# Mutating a minibinder against the Thermoplasma protein TV1259

The site on TV1259, a UPF0292 protein from Thermoplasma, posed a problem of mixed chemistry. It combined an arginine-rich N-terminal segment, a patch of aromatic and aliphatic side chains, and a C-terminal helix studded with glutamates. A binder had to cover the nonpolar surface while leaving the nearby charges with either water or a suitable partner.

The target sequence was: MMRRYRRKNSSIPIIVEGRNDLASLRKLSFYGEIIVFNRGISITSFSDEISNKYREVIILTDFDNKGSFLKDRFYGYLTGMGVYVDLYLWNFIRKHVPIRTVEELPAEFEREVEKEIQM

The starting design, a helical minibinder of 91 residues, was: SKILKEMKLLILELKKRFKKRLKESKDKERPKPATKKDKKIYKQLLKYAIQAKKDGENPSLVNFLVFYADVFMGGAEDEEIDELEEEVYRQ

The predicted pose of the binder on its target:
Amino acid sequence: MMRRYRRKNSSIPIIVEGRNDLASLRKLSFYGEIIVFNRGISITSFSDEISNKYREVIILTDFDNKGSFLKDRFYGYLTGMGVYVDLYLWNFIRKHVPIRTVEELPAEFEREVEKEIQM
Amino acid sequence: SKILKEMKLLILELKKRFKKRLKESKDKERPKPATKKDKKIYKQLLKYAIQAKKDGENPSLVNFLVFYADVFMGGAEDEEIDELEEEVYRQ
């Protein structure tokens, strides 16, 4: 499943909240285009810029309340502008991984693997 | 959790091999492609994941471990891997 999203990322951009999230995705072998949300403009303006360049995007905002709000706003605006919005990976991570940010993902993987090996 | 321990050991082997492929790469951001041996290890991990879910292990934990192991495959294409991944996530 992540392997398919890495392949998808070679042609479909991922939207994240911060540069640390981008750096974390690079550690997780995502080598395609990763777009950091530009907080210097409105969500609507950012969505409009995205819609002018892309016909599909993957959303990986933070998994806390603020990130969920941004995810929903991006979904609404971008879908209304004719952009397909892929939320599957966001929902998968939110459901299965006890983290609040994409930045935490590499360290959380390490913690879980180490936990039971020493038993 | 014997099966979970076996999965974690395979993950650590894939991680070690990934780090080596990254060190050997001219592009320090991208490792050399996964080898046939890497794919074999990952296929075994996926088979363990399927068995773990049949044994009643926590499906979220199993999915998480597979999700992590996938990092070390770097997007490698393989039809058997695709089939096994579909089976893992179907459950």

All structures and binding effects described here were computed, and none was tested by experiment. Each trial mutated the best design so far, the incumbent, and its mutations were carried forward only if the variant replaced that design. Mutated positions always belong to the binder.

Trial 1. Lys8Leu, Glu77Asp and Asp82Glu changed three residues that formed salt bridges with the target's Glu112, Arg7 and Arg3, respectively. Computed binding went down. The variant could not be placed reliably on the target, so its contacts were unknown. Removing one charge and altering the reach of two others may have disrupted the pairings.

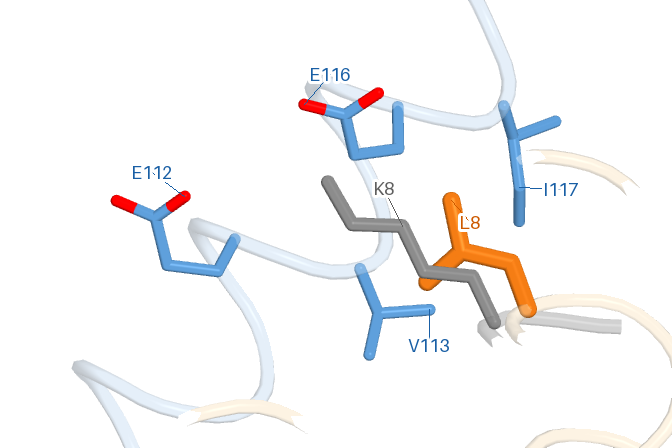
Lys8Leu is shown near target Glu112, Val113, Glu116 and Ile117, with the old side chain gray, the new one orange and target residues blue. Dashes in these pictures mark polar contacts in a single prediction; the text counts only contacts that most of the models share.

Trial 2. Phe18Leu replaced a ring in helix 1 that only grazed the target's Ser29 and Tyr31. Predicted binding was essentially unchanged. Leu18 made no lasting contact, and the binder's Val71 left target Arg6, suggesting that the ring had contributed little.

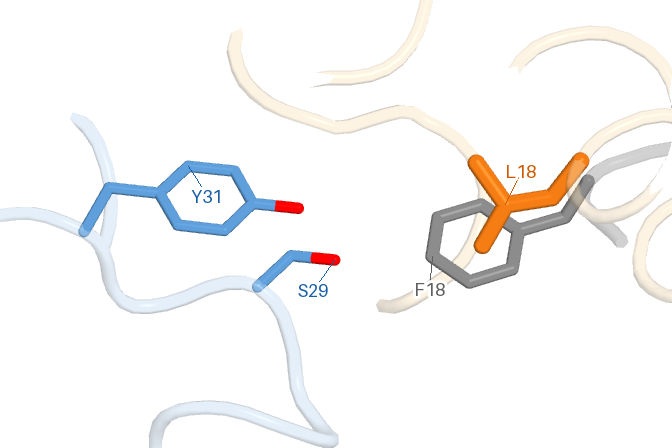
Phe18Leu is shown beside target Ser29 and Tyr31.

Trial 3. Ser60Ala, Leu61Lys and Asp70Leu all fell in helix 3. Ser60 had hydrogen-bonded to target His96, Leu61 had rested against target Glu112, and Asp70 had paired with target Arg6 and bonded to the backbone of target Met2 and Arg3. The combination was expected to hurt. No dependable binding geometry emerged; lost polar contacts were a plausible cause, but no single mutation could be blamed.

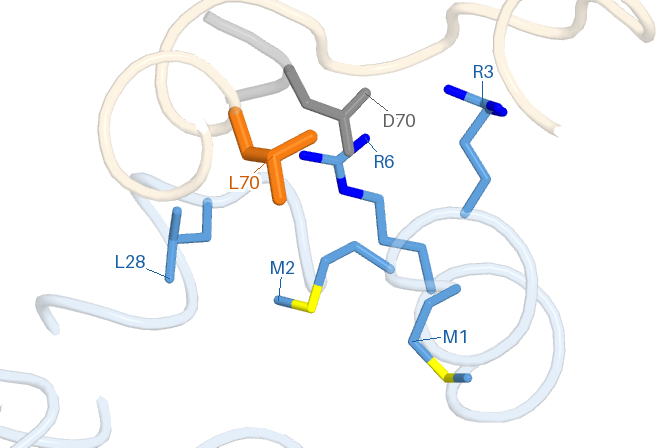
Asp70Leu is shown with target Met2, Arg3, Arg6 and Leu28.

Trial 4. Lys5Trp put a large ring at a helix 1 position with no stable target contact. Computed binding stayed about level. Trp5 reached target Ile117 while the binder's Phe67 lost target Met1, so the added nonpolar contact apparently brought no net benefit.

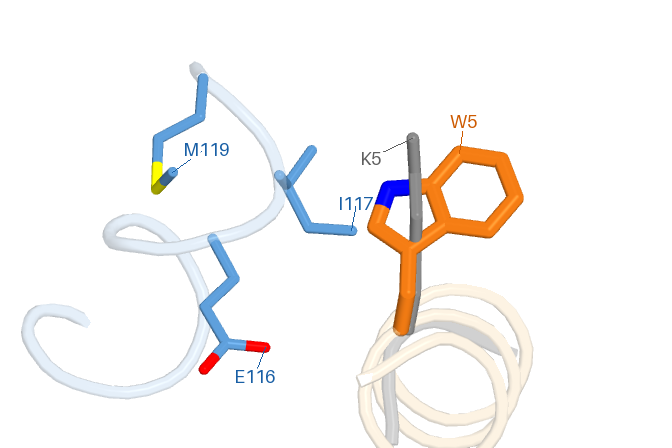
Lys5Trp is shown near target Glu116, Ile117 and Met119.

Trial 5. Asp70Ser shortened the helix 3 residue that lay against the target's Met2 and Arg3 and formed a salt bridge with its Arg6. The variant was predicted to bind far more tightly and became the incumbent. Ser70 hydrogen-bonded to target Arg6 through both backbone and side chain. Among other adjustments, the binder's Phe67 gained target Leu105 and its Met73 gained target Arg3. A small neutral hydroxyl probably cost less to bury here than a carboxylate, even a paired one.

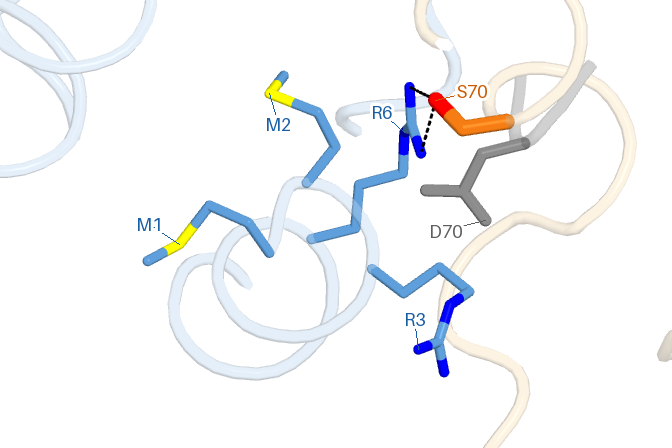
Asp70Ser is shown with target Met1, Met2, Arg3 and Arg6.

Trial 6. Leu12Gly, Tyr42Trp and Gly75Asp came together. Leu12 had covered target Val113 and Ile117, Tyr42 in helix 2 had brushed target Arg3, and the loop backbone at Gly75 had bonded to target Arg7. Computed binding fell sharply, and no trustworthy complex was obtained. Glycine could have removed packing and destabilized helix 1, or aspartate could have strained the loop.

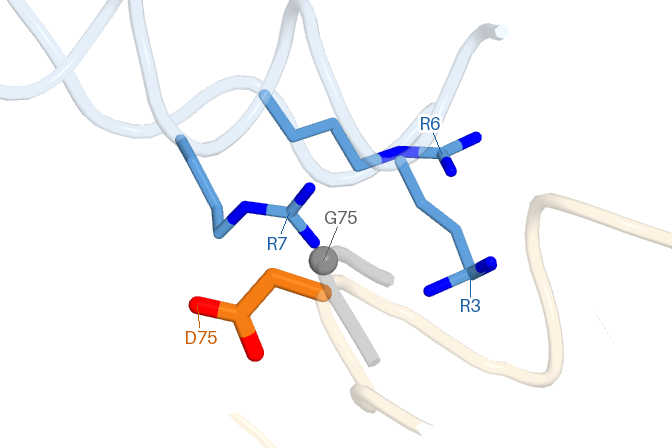
Gly75Asp is shown near target Arg3, Arg6 and Arg7.

Trial 7. Lys8Val, Phe64Trp and Glu85Leu affected three helices. Lys8 had paired with target Glu116 and Glu85 with target Arg3, while Phe64 had sat among the target's Val97, Pro98, Glu108, Phe109 and Glu112. This was expected to be a much weaker binder. Its placement was uncertain, leaving both lost salt bridges and crowding by tryptophan as possible causes.

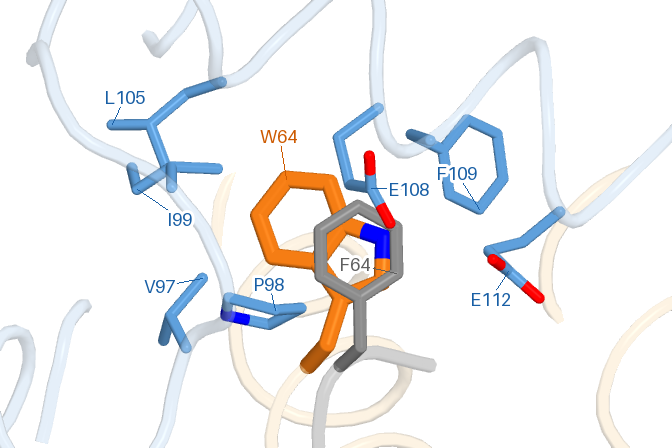
Phe64Trp is shown among target Val97, Pro98, Glu108, Phe109 and Glu112.

Trial 8. Ile11Thr introduced a smaller, polar side chain where helix 1 pressed on target Val113. It was expected to hurt badly. Thr11 held no steady contact, and the binder also lost the hydrogen bonds from its Ser70 side chain to target Arg6 and from its Val71 backbone to target Ser29. Isoleucine's nonpolar bulk probably helped seat the wider interface.

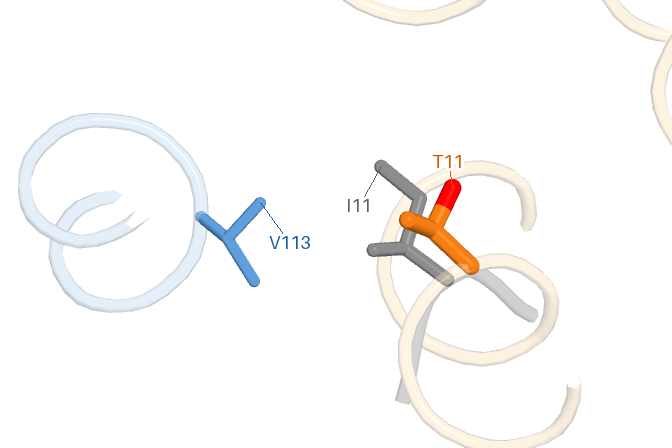
Ile11Thr is shown beside target Val113.

Trial 9. Lys5Met altered a residue that only skimmed target Ile117 in the incumbent. The variant was predicted to bind more weakly. Met5 lay against target Glu116 and Ile117, but the binder's Pro31, Gly75 and Ile81 lost contacts with target Tyr31, Arg7 and Arg3, respectively. As with tryptophan, extra contact here brought no advantage, and the distant losses may have outweighed it.

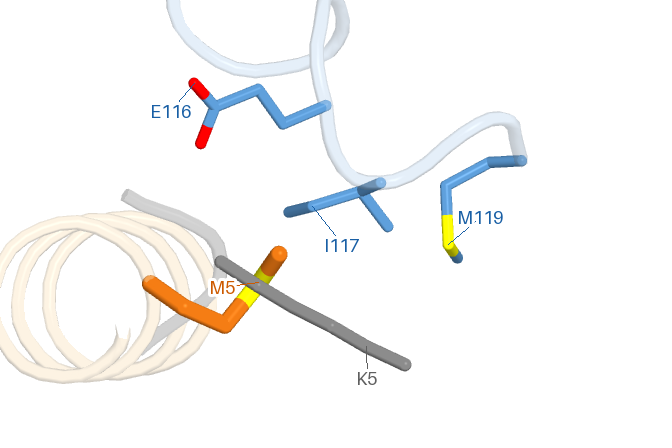
Lys5Met is shown near target Glu116, Ile117 and Met119.

Trial 10. Phe64Met exchanged the helix 3 ring that touched the target's Val97, Pro98, Glu108, Phe109 and Glu112. Computed binding went up greatly, and the mutation joined Asp70Ser in the incumbent. Met64 kept all those partners except Pro98, and the binder's Asn63 gained a hydrogen bond to target His96. A slimmer, flexible side chain likely let the helix settle better against this patch.

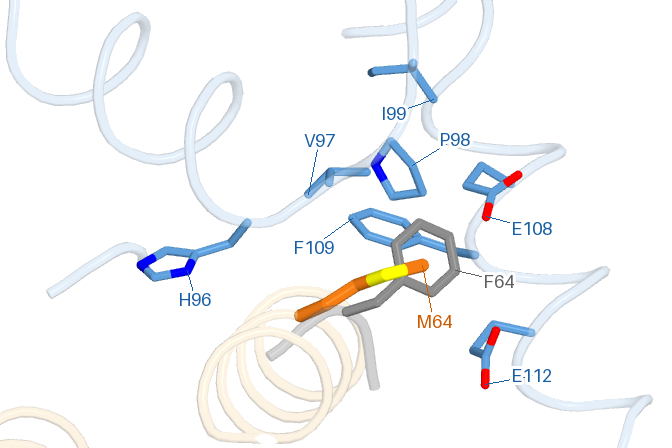
Phe64Met is shown among target His96, Val97, Pro98, Phe109 and Glu112.

Trial 11. Arg30Tyr, Ser60Asn and Ala76Gly changed a loop contact with target Tyr31, a hydrogen bond to target His96, and a loop residue whose backbone bonded to target Arg3 and Arg7. The variant was predicted to bind far more weakly. Tyr30 and Gly76 preserved the old contacts, whereas Asn60 scarcely reached target Lys95 and His96, and the binder's Asn63 lost target Phe92. That made position 60 a suspect, though this trial did not isolate it.

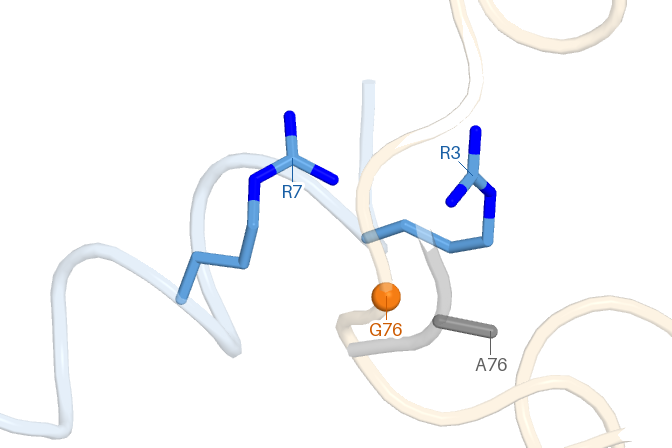
Ala76Gly is shown with target Arg3 and Arg7.

Trial 12. Arg30Phe, Ile81Tyr and Asp82Glu replaced the arginine bonded to target Tyr31's backbone and two helix 4 residues that engaged target Arg3. Computed binding dropped steeply. The binder shifted, with Phe30 against target Arg26 and Tyr31, Tyr81 against target Arg3, and Glu82 bridging target Arg3 and Arg7. Its Lys8 lost target Glu112 and Val113, so the new contacts may have come at the expense of helix 1's fit.

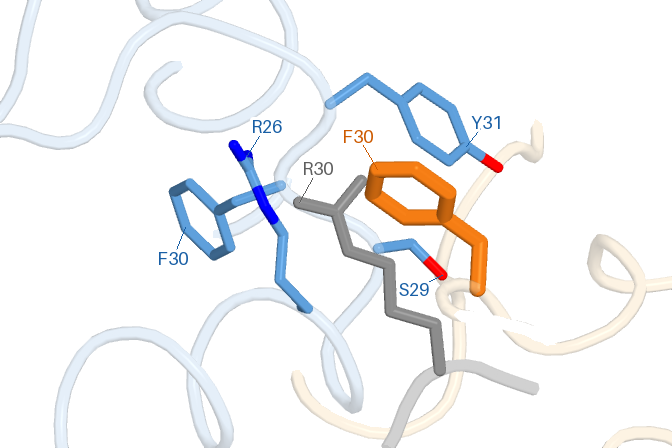
Arg30Phe is shown near target Arg26, Ser29 and Tyr31, with the old binder laid onto the new pose.

Trial 13. Tyr89Phe removed the hydroxyl from a helix 4 ring lying against target Met1 and Phe92. It was expected to make little difference. Phe89 kept both contacts, suggesting that the hydroxyl was dispensable.

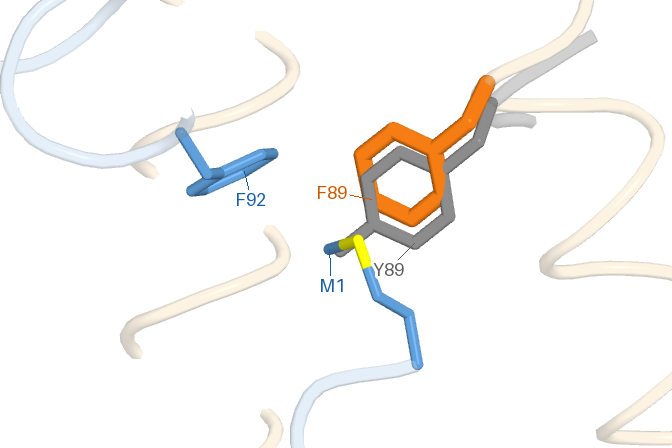
Tyr89Phe is shown beside target Met1 and Phe92.

Trial 14. Arg30Leu, Val71Tyr and Asp82Gln were combined. Arg30 had engaged target Tyr31, Val71 in helix 3 had touched target Leu28 and Ser29, and Asp82 had paired with target Arg3. The result was expected to be a far weaker binder. Without a reliable model of the complex, crowding by tyrosine and loss of the salt bridge remained conjectures.

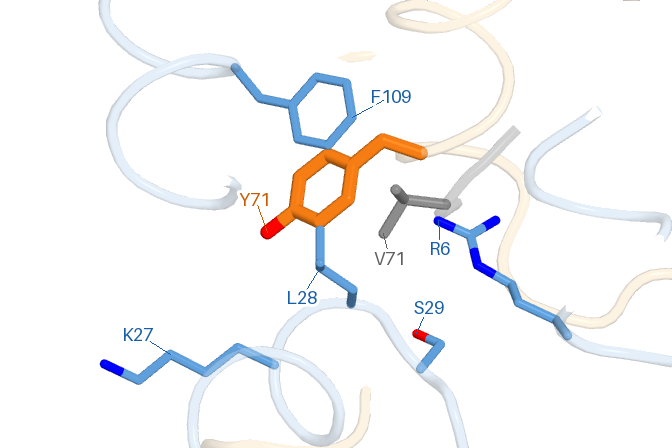
Val71Tyr is shown among target Arg6, Leu28, Ser29 and Phe109.

Trial 15. Met64Ile placed a branched side chain where methionine met the target's Val97, Glu108, Phe109 and Glu112. Computed binding went down. Ile64 no longer reached target Glu108, and the binder's Lys8 lost its salt bridges to target Glu112 and Glu116. With these neighbors, the shorter, stiffer residue seemed to fit less well.

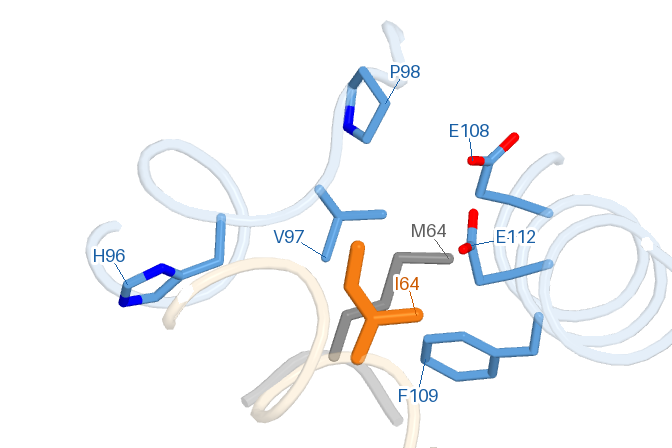
Met64Ile is shown among target Val97, Glu108, Phe109 and Glu112.

Trial 16. Glu29Arg reversed the charge of a loop residue in glancing contact with target Tyr31. The reversal was expected to hurt. Arg29 touched the same residue just as lightly, so the contacts did not explain the result.

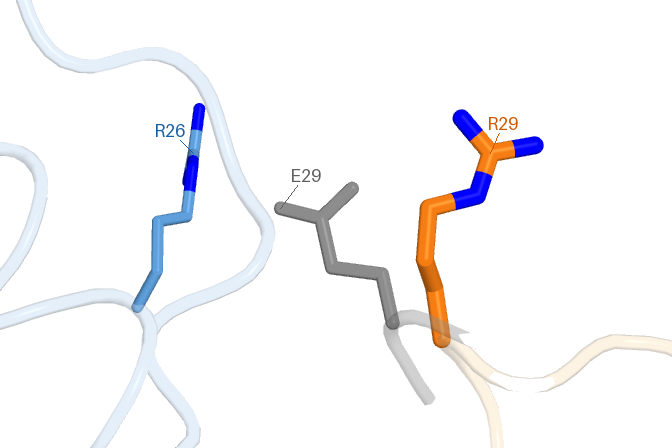
Glu29Arg is shown near target Arg26.

Trial 17. Ser60Asn, now alone, enlarged the serine that hydrogen-bonded to target His96. The variant was predicted to bind much more weakly. Asn60 lay against target Pro98 instead, and the binder's Asn63 lost both its bond to target His96 and its contact with target Phe92. Serine's short hydroxyl apparently suited this spot, and this mutation could have accounted for the drop in trial 11.

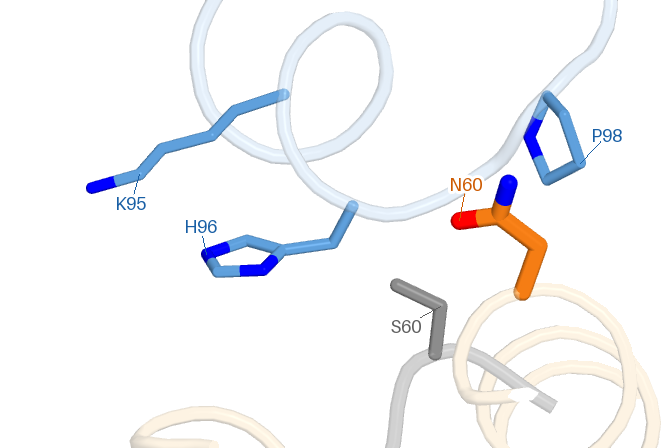
Ser60Asn is shown with target Lys95, His96 and Pro98.

Trial 18. Phe67Glu put a charge in place of a helix 3 ring that touched the target's Met2, Phe92, Ile93 and Phe109. Computed binding held roughly steady, and the incumbent stayed. Glu67 kept those partners except Ile93 and hydrogen-bonded to the backbone of target Met1 and Met2. These bonds at the target's N-terminus plausibly offset the lost aromatic packing.

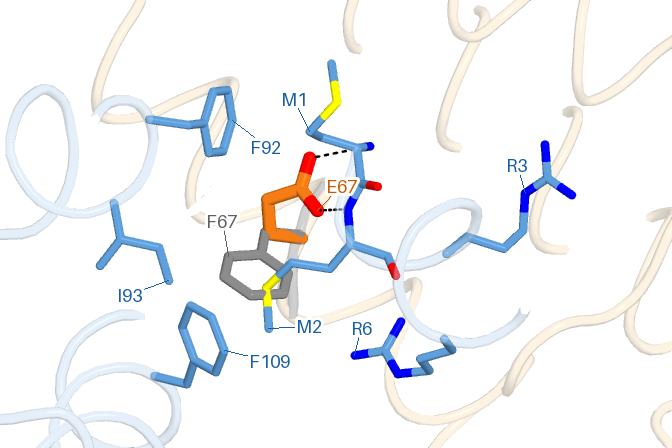
Phe67Glu is shown among target Met1, Met2, Phe92, Ile93 and Phe109.

Trial 19. Asn63Tyr was combined with Met64Ile and Phe67Glu. Asn63 had touched target Phe92 and bonded to target His96, while Met64 and Phe67 had covered the patch around target Phe109. The variant was expected to be a stronger binder and became the incumbent. Tyr63 lay against target Phe92 and His96, Ile64 and Glu67 repeated their earlier contacts, and the binder's Val71 gained target Phe109, although salt bridges to target Glu110 and Glu112 were lost. Since Met64Ile alone was unfavorable and Phe67Glu neutral, the gain probably involved the tyrosine ring, whether by itself or through the combination.

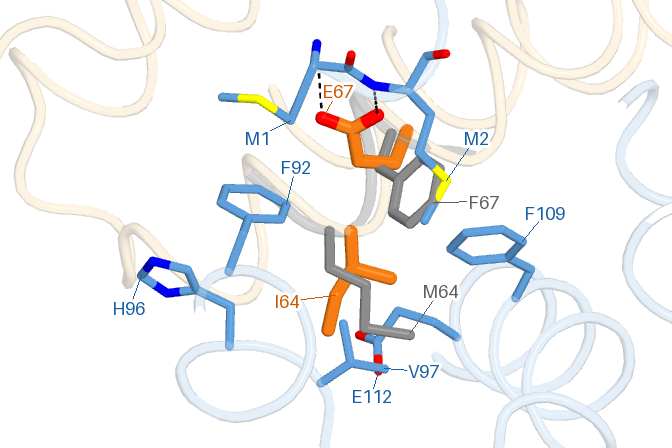
Phe67Glu and Met64Ile are shown with target Met1, Met2, Phe92, Val97 and Phe109.

The best design overall carried Asn63Tyr, Phe64Ile, Phe67Glu and Asp70Ser relative to the start, all in helix 3. It was predicted to bind far more tightly than the starting design, with a confidently modeled interface.

Its sequence was: SKILKEMKLLILELKKRFKKRLKESKDKERPKPATKKDKKIYKQLLKYAIQAKKDGENPSLVYILVEYASVFMGGAEDEEIDELEEEVYRQ

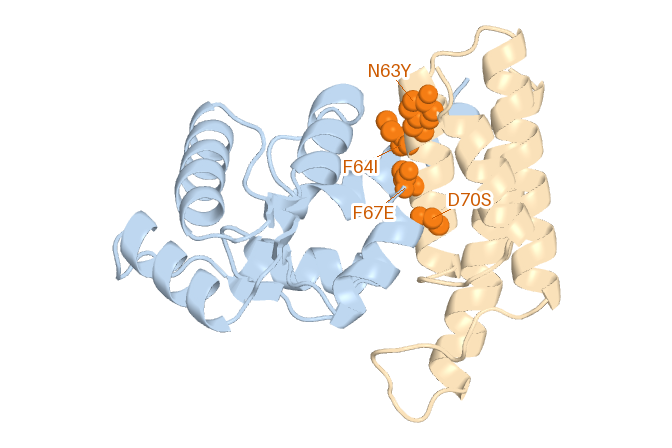
The final complex is shown with the target pale blue, the binder pale orange and the side chains that differ from the start as orange spheres.

For this target, the predictions favored a binder whose helix 3 covered the nonpolar patch and offered small hydroxyls on either side: Ser60 for target His96 and Ser70 for target Arg6. Binder position 64 suited a nonaromatic, hydrophobic side chain, either methionine or, alongside Tyr63 and Glu67, isoleucine. Position 67 accepted a phenyl ring or a glutamate that bonded to the target's N-terminal backbone, and position 89 accepted tyrosine or phenylalanine.

Around that helix, the favored designs kept nonpolar Ile11 and Leu12 against target Val113, Lys8 beside the target's glutamates, and acidic residues at 77, 82 and 85 facing target Arg7 and Arg3. The predictions argued against threonine at binder position 11, asparagine at 60, aspartate at 70 and arginine at 29, and gave no reward for added nonpolar contact at position 5. Tryptophan at 64 and tyrosine at 71 also warranted caution, although each appeared only alongside other mutations.